Q: The target is a YgiT-type zinc finger protein from Planctomycetota, and the binder is a nanobody. How does the starting design sit on it?
Target sequence: MAEEITQQNTECCTGGHSEHLCYLISQGFHLSDEQEFIILIEDAEYRCDHCGRHAKSDANLCVPMRL
Starting nanobody: QVQLQESGGGLVQAGGSLRLSCAASGIINGRRVYAWYRQTPGKQRERIAIIFSSGMTLYVDSVKGRFTISRDDAKNTMYLQMNSLIPEDTAVYYCNLYLINPDSTPEFWGRGTQVTVSS

In silico complex, binder last:
Amino acid sequence: MAEEITQQNTECCTGGHSEHLCYLISQGFHLSDEQEFIILIEDAEYRCDHCGRHAKSDANLCVPMRL
Amino acid sequence: QVQLQESGGGLVQAGGSLRLSCAASGIINGRRVYAWYRQTPGKQRERIAIIFSSGMTLYVDSVKGRFTISRDDAKNTMYLQMNSLIPEDTAVYYCNLYLINPDSTPEFWGRGTQVTVSS
């Protein structure tokens, strides 16, 4: 796979970053709350045009684009 | 980097059993969350079973009590034991893997294996 998204991609374009995957990963949510994190990313319907992360909801992405 | 390969699919009579395997190869770093998905013609792919890094499992209602997901981390392999098969279980079965690392959560898919249950 291509290069992973770096720590610098924790910035949120909208300023509403508490729900965004880039912020959640920066805080370790994916490690501390694995089951809840998987719910956010499984069966993804959106990707972030900024960092490339996939999410089920556009609310969890800085620059959501429908897949 | 990581490749997933399903095996064990095929044709089986209703009431029969199959065991699917998903072998992971390549560099496997991090916690592993495996899942089995299936897709029938004309329908969207659905996750039918998942096993988290803790070993906890979840199933959709349609397979509970009949299917069992398991894993052998030493062999980099996940399994799906499928019992009491019915024609409605006919589908392409895909294995899915998330690797959970401090800085990334990459996702991988297998190519799928056909399971056909005849009446």

A: No measured affinity stands behind anything said here; the structures and the rankings alike are computed. Numbering is sequential along each chain. In the modelled pose, the nanobody lies against target helices that offer a greasy strip (Phe37, Ile38, Ile41) edged by polar and acidic residues (His30, Glu34, Gln35), with Glu42 and Asp43 in a loop beside them. From CDR1, binder Arg31 hydrogen-bonds to the backbone of target Leu31 and packs on that residue, while Val33 packs on Glu34 and Ile38. In CDR2, Phe52 packs on Gln35 and Ile38, Met56 packs on Gln35, and Ser53 hydrogen-bonds to Glu34 through both backbone and side chain. In CDR3, Tyr98 packs on Ile38 and Ile41, Ile100 on His30, and Thr105 on His30 and Phe37, while the backbones of Asn101 and Pro102 hydrogen-bond to His30. From the framework, Tyr37 hydrogen-bonds to Asp43 and Arg47 forms a salt bridge with Glu42. This design is the first parent.

Q: Take F52L in CDR2 together with S104Y in CDR3, where Ser104 has no steady target contact. How does the mutant fare?

A: Predicted affinity is lower, so the parent stays. No reliable placement emerges for the mutant, so its new contacts can't be read. Leucine lacks the aromatic ring that Phe52 lays on Gln35 and Ile38, which may matter, but the two mutations aren't separated.

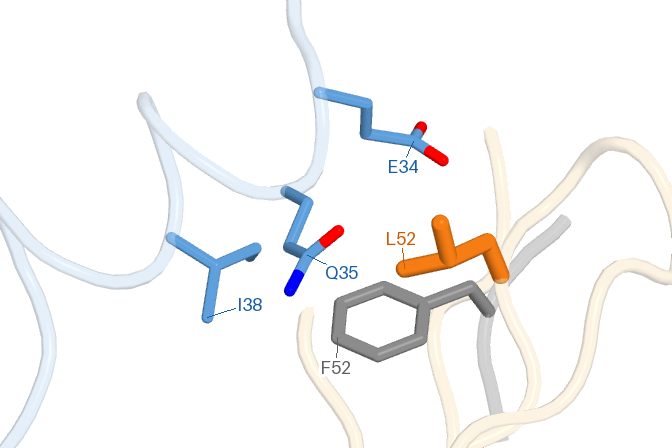
Close-up of F52L, with the old side chain in gray, the new one in orange and target residues Glu34, Gln35 and Ile38 in blue. These views use one predicted model apiece and draw its polar contacts as dashes; a bond that most other predictions lack is treated as absent in the text.

Q: And F52Y with S53F, neighbors in CDR2?

A: This mutant is far inferior by the score, and the parent is kept. Again the model gives no dependable pose. Phe53 has no side-chain group to replace the serine's hydrogen bond to Glu34, a likely cost, though F52Y may contribute too.

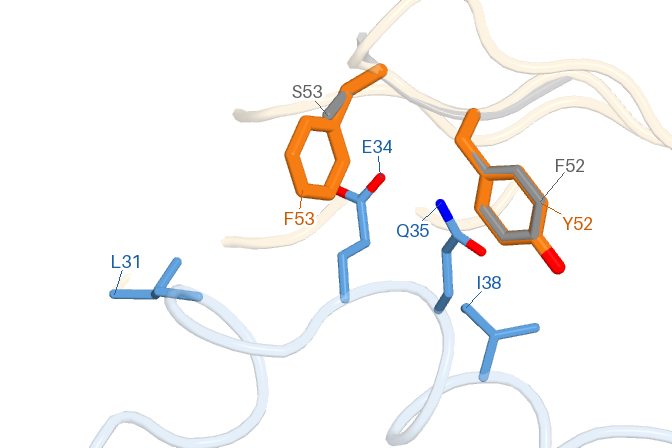
Close-up of F52Y and S53F laid onto the parent's pose, with target residues Leu31, Glu34, Gln35 and Ile38.

Q: What about F52A in CDR2 plus N101R in CDR3?

A: It comes out far behind in the prediction, and the parent is unchanged. The mutant's placement is too uncertain to interpret. Alanine is much smaller than phenylalanine and probably can't cover Gln35 and Ile38 as well. N101R changes a residue whose backbone bonds to His30, and its share of the loss is unknown.

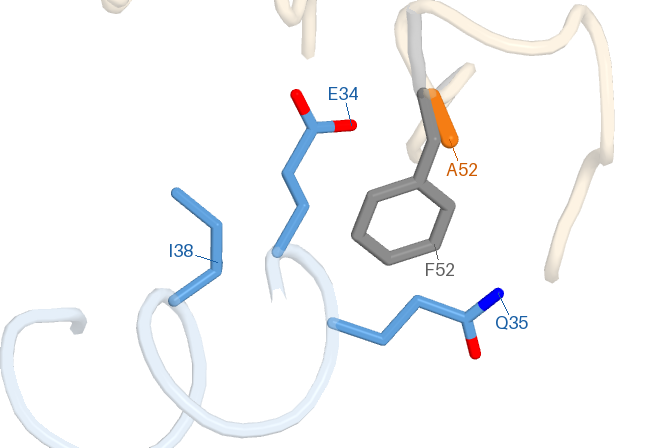
Close-up of F52A laid onto the parent's pose, with target residues Glu34, Gln35 and Ile38.

Q: Next, S53Y in CDR2 with S104L in CDR3?

A: Predicted binding is greatly reduced; the parent remains. With no trustworthy pose, the contacts can't settle why. Tyrosine is far bulkier than the serine that sits against Glu34, so crowding is one possible reason, but S104L changes as well.

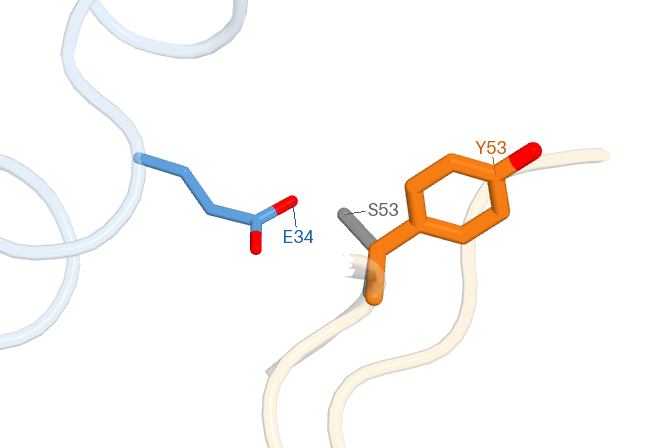
Close-up of S53Y laid onto the parent's pose, with target residue Glu34.

Q: S53M is a single mutation at that same CDR2 position. What does it do?

A: Predicted binding is about unchanged, and the parent is retained. The pose is a different one: Met53 makes a backbone hydrogen bond to target Glu36 and packs on it, where Ser53 bonds to Glu34. Methionine seems tolerated only through another arrangement, so this says little about how it would suit the original one.

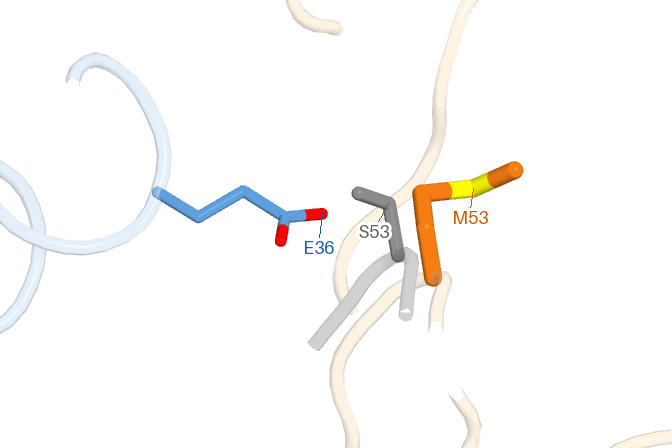
Close-up of S53M, with the parent binder laid onto the mutant's pose and target residue Glu36 drawn.

Q: Now N101T, in CDR3?

A: The mutant is superior by the score and becomes the new parent, so Thr101 is carried forward. Its one listed contact is the same as before, a backbone hydrogen bond to His30. The contacts therefore don't explain the gain.

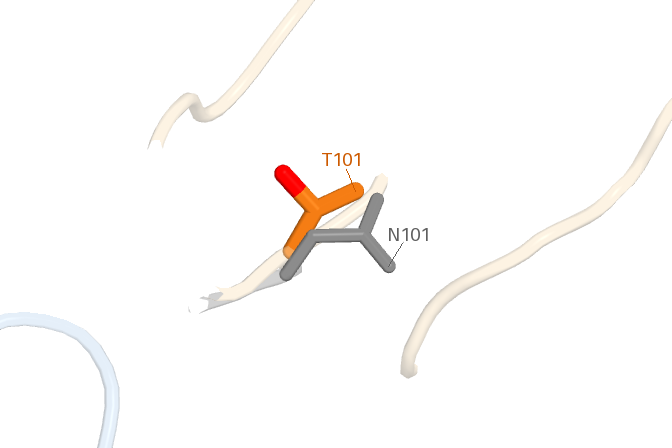
Close-up of N101T, where no target residue is close enough to be drawn.

Q: On that parent, what does S104E do in CDR3?

A: Predicted affinity is essentially the same, so the parent keeps Ser104. The serine only grazes Ile25 and His30, and Glu104 only grazes His30. So little contact on either side fits so little change.

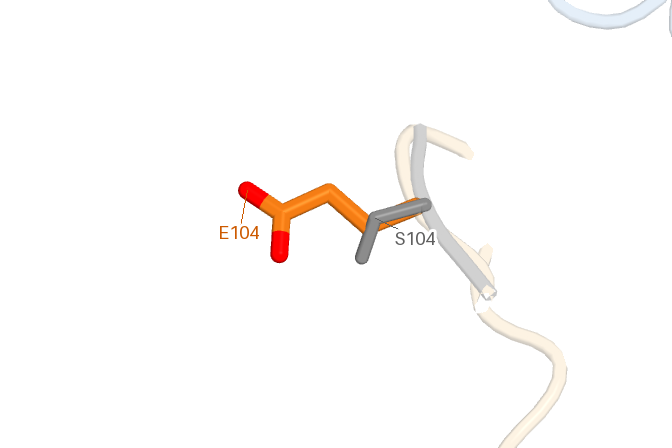
Close-up of S104E, where no target residue is close enough to be drawn.

Q: And S104E joined by R31Q in CDR1?

A: It falls far behind in the prediction, and the parent holds. The pose shifts. Gln31 still packs on target Leu31 and gains hydrogen bonds to Glu34 and to the backbone of His30, but Tyr37 loses Asp43, and the backbones of Thr101 and Pro102 let go of His30. Since S104E alone changes little, suspicion falls on R31Q; glutamine lacks arginine's positive charge, which should suit this acidic edge.

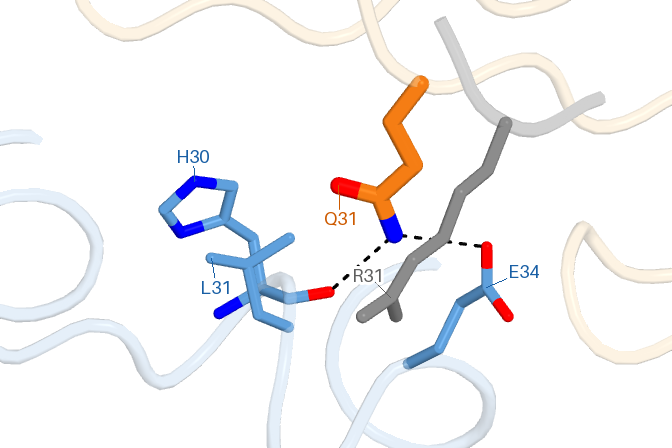
Close-up of R31Q, with target residues His30, Leu31 and Glu34.

Q: What if F52L is made alone?

A: Predicted affinity is lower, and the parent stays. This time the contacts can be read: Leu52 packs on Gln35 but no longer on Ile38, while Met56 loses Gln35 and Tyr37 loses its hydrogen bond to Asp43. The flat aromatic ring probably covers this patch better than leucine does.

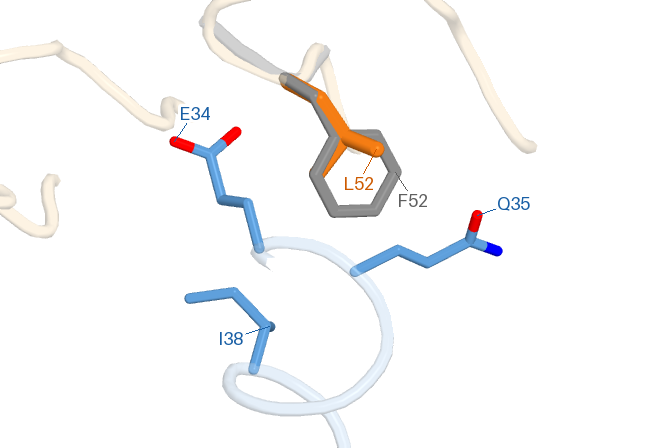
Close-up of F52L on the Thr101 parent, with target residues Glu34, Gln35 and Ile38.

Q: How about R31E in CDR1 with I100D in CDR3?

A: This double mutant is far inferior by the score, leaving the parent in place. No firm pose is available. R31E puts a negative charge near target Glu34, where repulsion is likely, and I100D swaps a greasy side chain that packs on His30 for a charged one. Which does more harm can't be told.

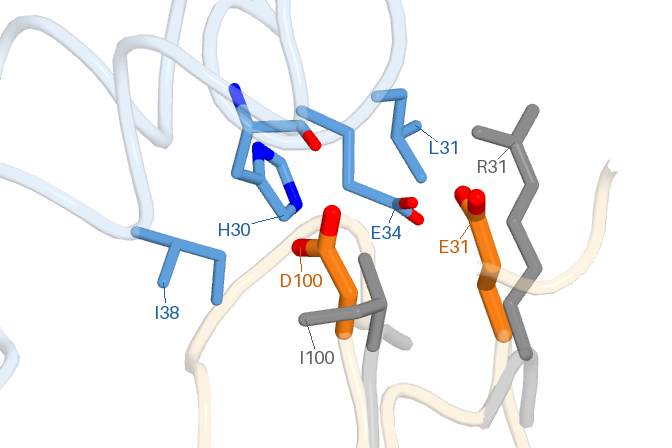
Close-up of I100D and R31E laid onto the parent's pose, with target residues His30, Leu31, Glu34 and Ile38.

Q: I50S with S53N, both in CDR2?

A: Predicted binding is much reduced, and the parent is kept. The modelled placement is unreliable. Ile50 makes only slight contact with Ile38, and serine gives up its greasy bulk; asparagine is polar like Ser53 but larger. Either change could be responsible.

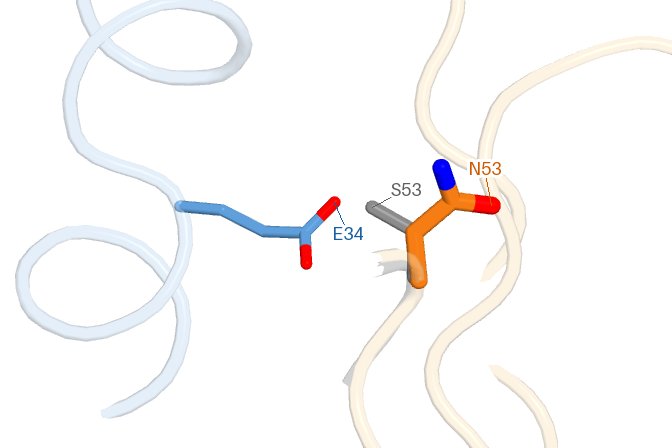
Close-up of S53N laid onto the parent's pose, with target residue Glu34.

Q: S53L in CDR2 with P102I in CDR3?

A: The mutant comes out far behind, so the parent doesn't change. It adopts a different pose, in which Leu53 bonds through its backbone to Glu36 and packs there, and Ile102 has no steady contact in place of Pro102's backbone bond to His30. Leucine can't offer the side-chain hydrogen bond that serine gives Glu34, but the loss can't be assigned to one mutation.

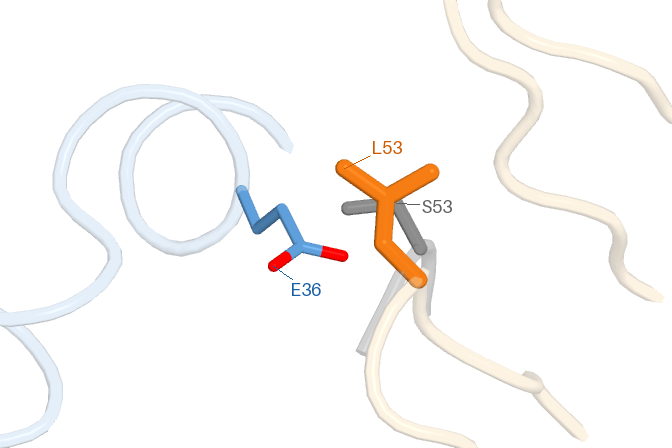
Close-up of S53L, with the parent binder laid onto the mutant's pose and target residue Glu36 drawn.

Q: And R31M, alone in CDR1?

A: Predicted affinity is far lower, and the parent stands. Here the loss belongs to position 31 alone, although no clear pose shows how it arises. Methionine is long and flexible but uncharged, so it can't make arginine's hydrogen bond to the backbone of target Leu31 or answer the nearby acid.

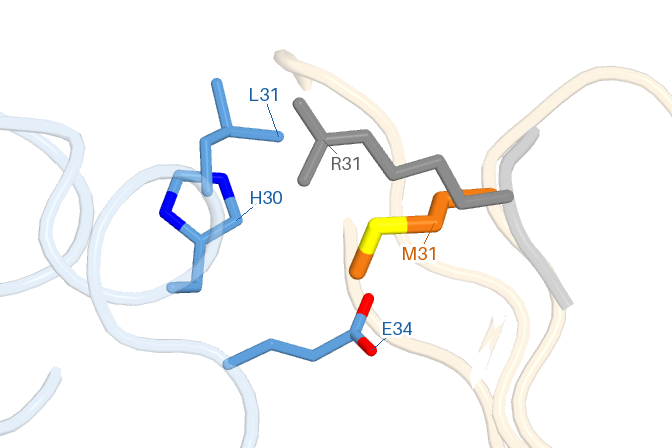
Close-up of R31M laid onto the parent's pose, with target residues His30, Leu31 and Glu34.

Q: L58E lies at the end of CDR2, where Leu58 has no steady target contact. What happens?

A: The mutant is superior by the score and becomes the parent, now carrying Thr101 and Glu58. Glu58 just grazes Gln35. A charged side chain probably suits this polar, lightly touched edge better than a greasy one, though so slight a contact explains little.

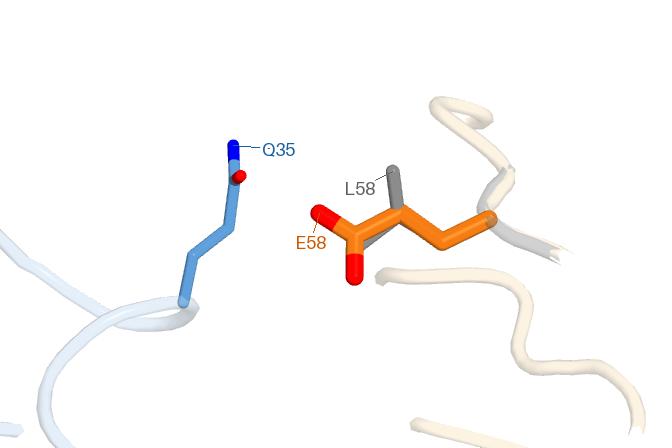
Close-up of L58E, with the parent binder laid onto the mutant's pose and target residue Gln35 drawn.

Q: S104E with T105V, side by side in CDR3?

A: Predicted binding is improved, and both mutations join the parent. Val105 keeps the packing on His30 and Phe37 and adds Ile41, while Glu104 only grazes Ile25. Elsewhere, binder Arg31 gains a salt bridge with Glu34. Valine's nonpolar side chain likely suits the greasy strip better than threonine's, but the pair isn't split here.

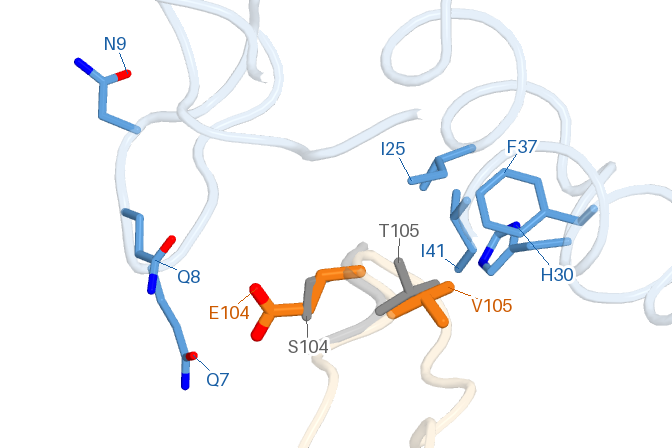
Close-up of T105V and S104E, with target residues including Ile25, His30, Phe37 and Ile41.

Q: Now S53D in CDR2?

A: It is inferior by the score, so Ser53 stays in the parent. Asp53 keeps the backbone hydrogen bond to Glu34 but loses the side-chain one, and its negative charge sits close to that acid. Repulsion is the likely reason, and it seems to outweigh new packing of Ile100 on Glu34.

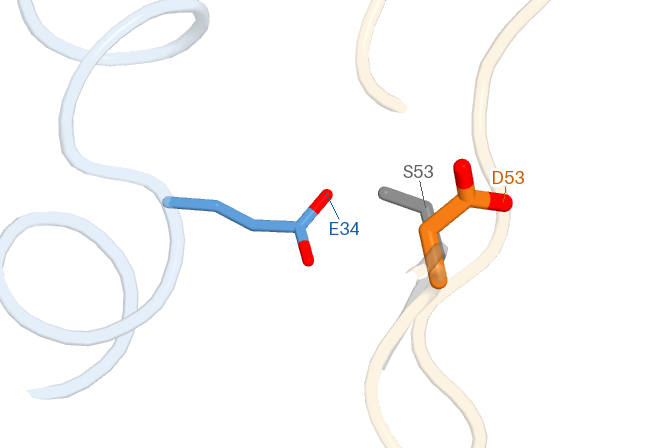
Close-up of S53D, with target residue Glu34.

Q: R31Q in CDR1 with Y98M in CDR3?

A: Predicted affinity is far lower, and the parent is unchanged. The model offers no dependable pose. At stake are Arg31's salt bridge with Glu34 and Tyr98's packing on Ile38 and Ile41. Glutamine carries no charge and methionine no ring; the result doesn't divide the blame.

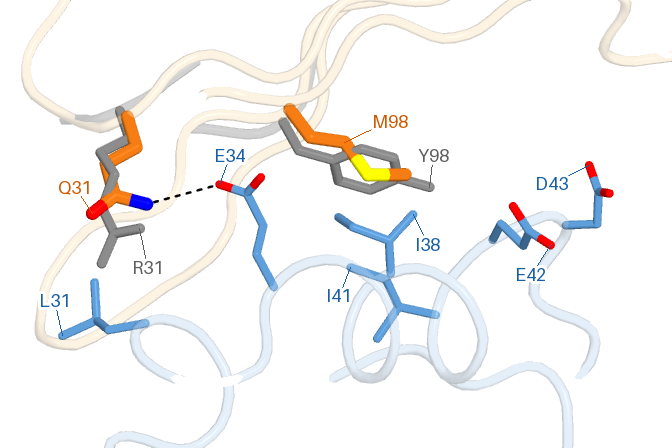
Close-up of Y98M and R31Q, with target residues including Leu31, Glu34, Ile38 and Ile41.

Q: Finally, E104L with V105T, both in CDR3?

A: The mutant comes out behind, and the parent remains. Thr105 keeps His30 and Phe37 but loses Ile41, Leu104 finds no steady contact, and Arg31's salt bridge with Glu34 disappears. That fits a preference for valine at 105, although E104L changes too.

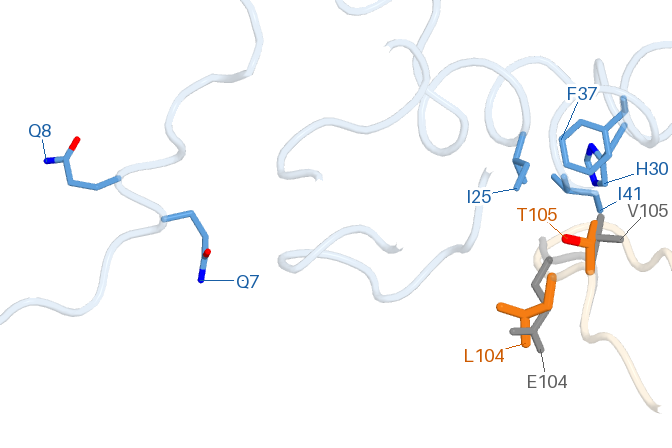
Close-up of V105T and E104L, with target residues including Ile25, His30, Phe37 and Ile41.

Q: Which design is best overall?

A: It is the last parent, which carries N101T, L58E, S104E and T105V. Its predicted affinity is far higher than the starting design's, though confidence in the modelled interface is only moderate.
Best design: QVQLQESGGGLVQAGGSLRLSCAASGIINGRRVYAWYRQTPGKQRERIAIIFSSGMTEYVDSVKGRFTISRDDAKNTMYLQMNSLIPEDTAVYYCNLYLITPDEVPEFWGRGTQVTVSS

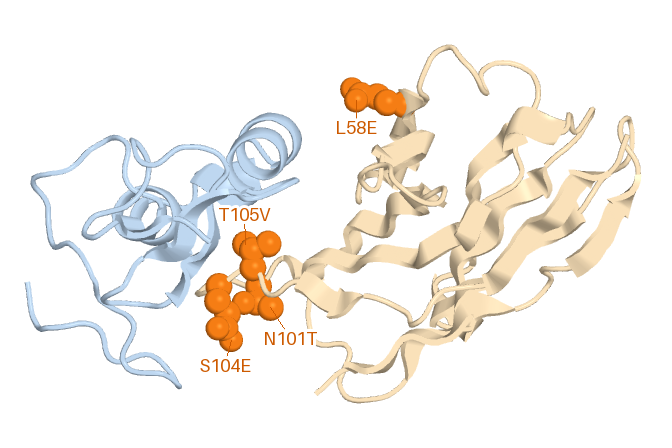
The whole final complex, with the target in pale blue, the binder in pale orange and the side chains that differ from the start as orange spheres.

Q: So what does this target want from a binder?

A: The predictions favor positive charge against its acidic edge and nonpolar or aromatic side chains over its greasy strip. Arginine at 31 is the clearest need: methionine alone is far worse, and glutamine and glutamate fail in company. At 52, keep phenylalanine; leucine alone loses ground, and tyrosine and alanine do badly in pairs. At 53, small, uncharged serine suits Glu34. Aspartate is worse, methionine breaks even only in another pose, and the larger residues tried in pairs all fall far behind.

In CDR3, valine at 105 looks favorable beside Phe37 and Ile41, but it is tested only alongside changes at 104, where glutamate alone is neutral. Threonine at 101 helps for reasons the contacts don't show, and glutamate beats leucine at 58. Tyr98, Ile100 and Pro102 are worth keeping for their contacts, though they are changed only in pairs. Val33, Tyr37, Arg47 and Met56 also touch the target but are never varied, so their worth is inferred from the pose alone. Above all, avoid negative charge near Glu34 and the loss of Arg31.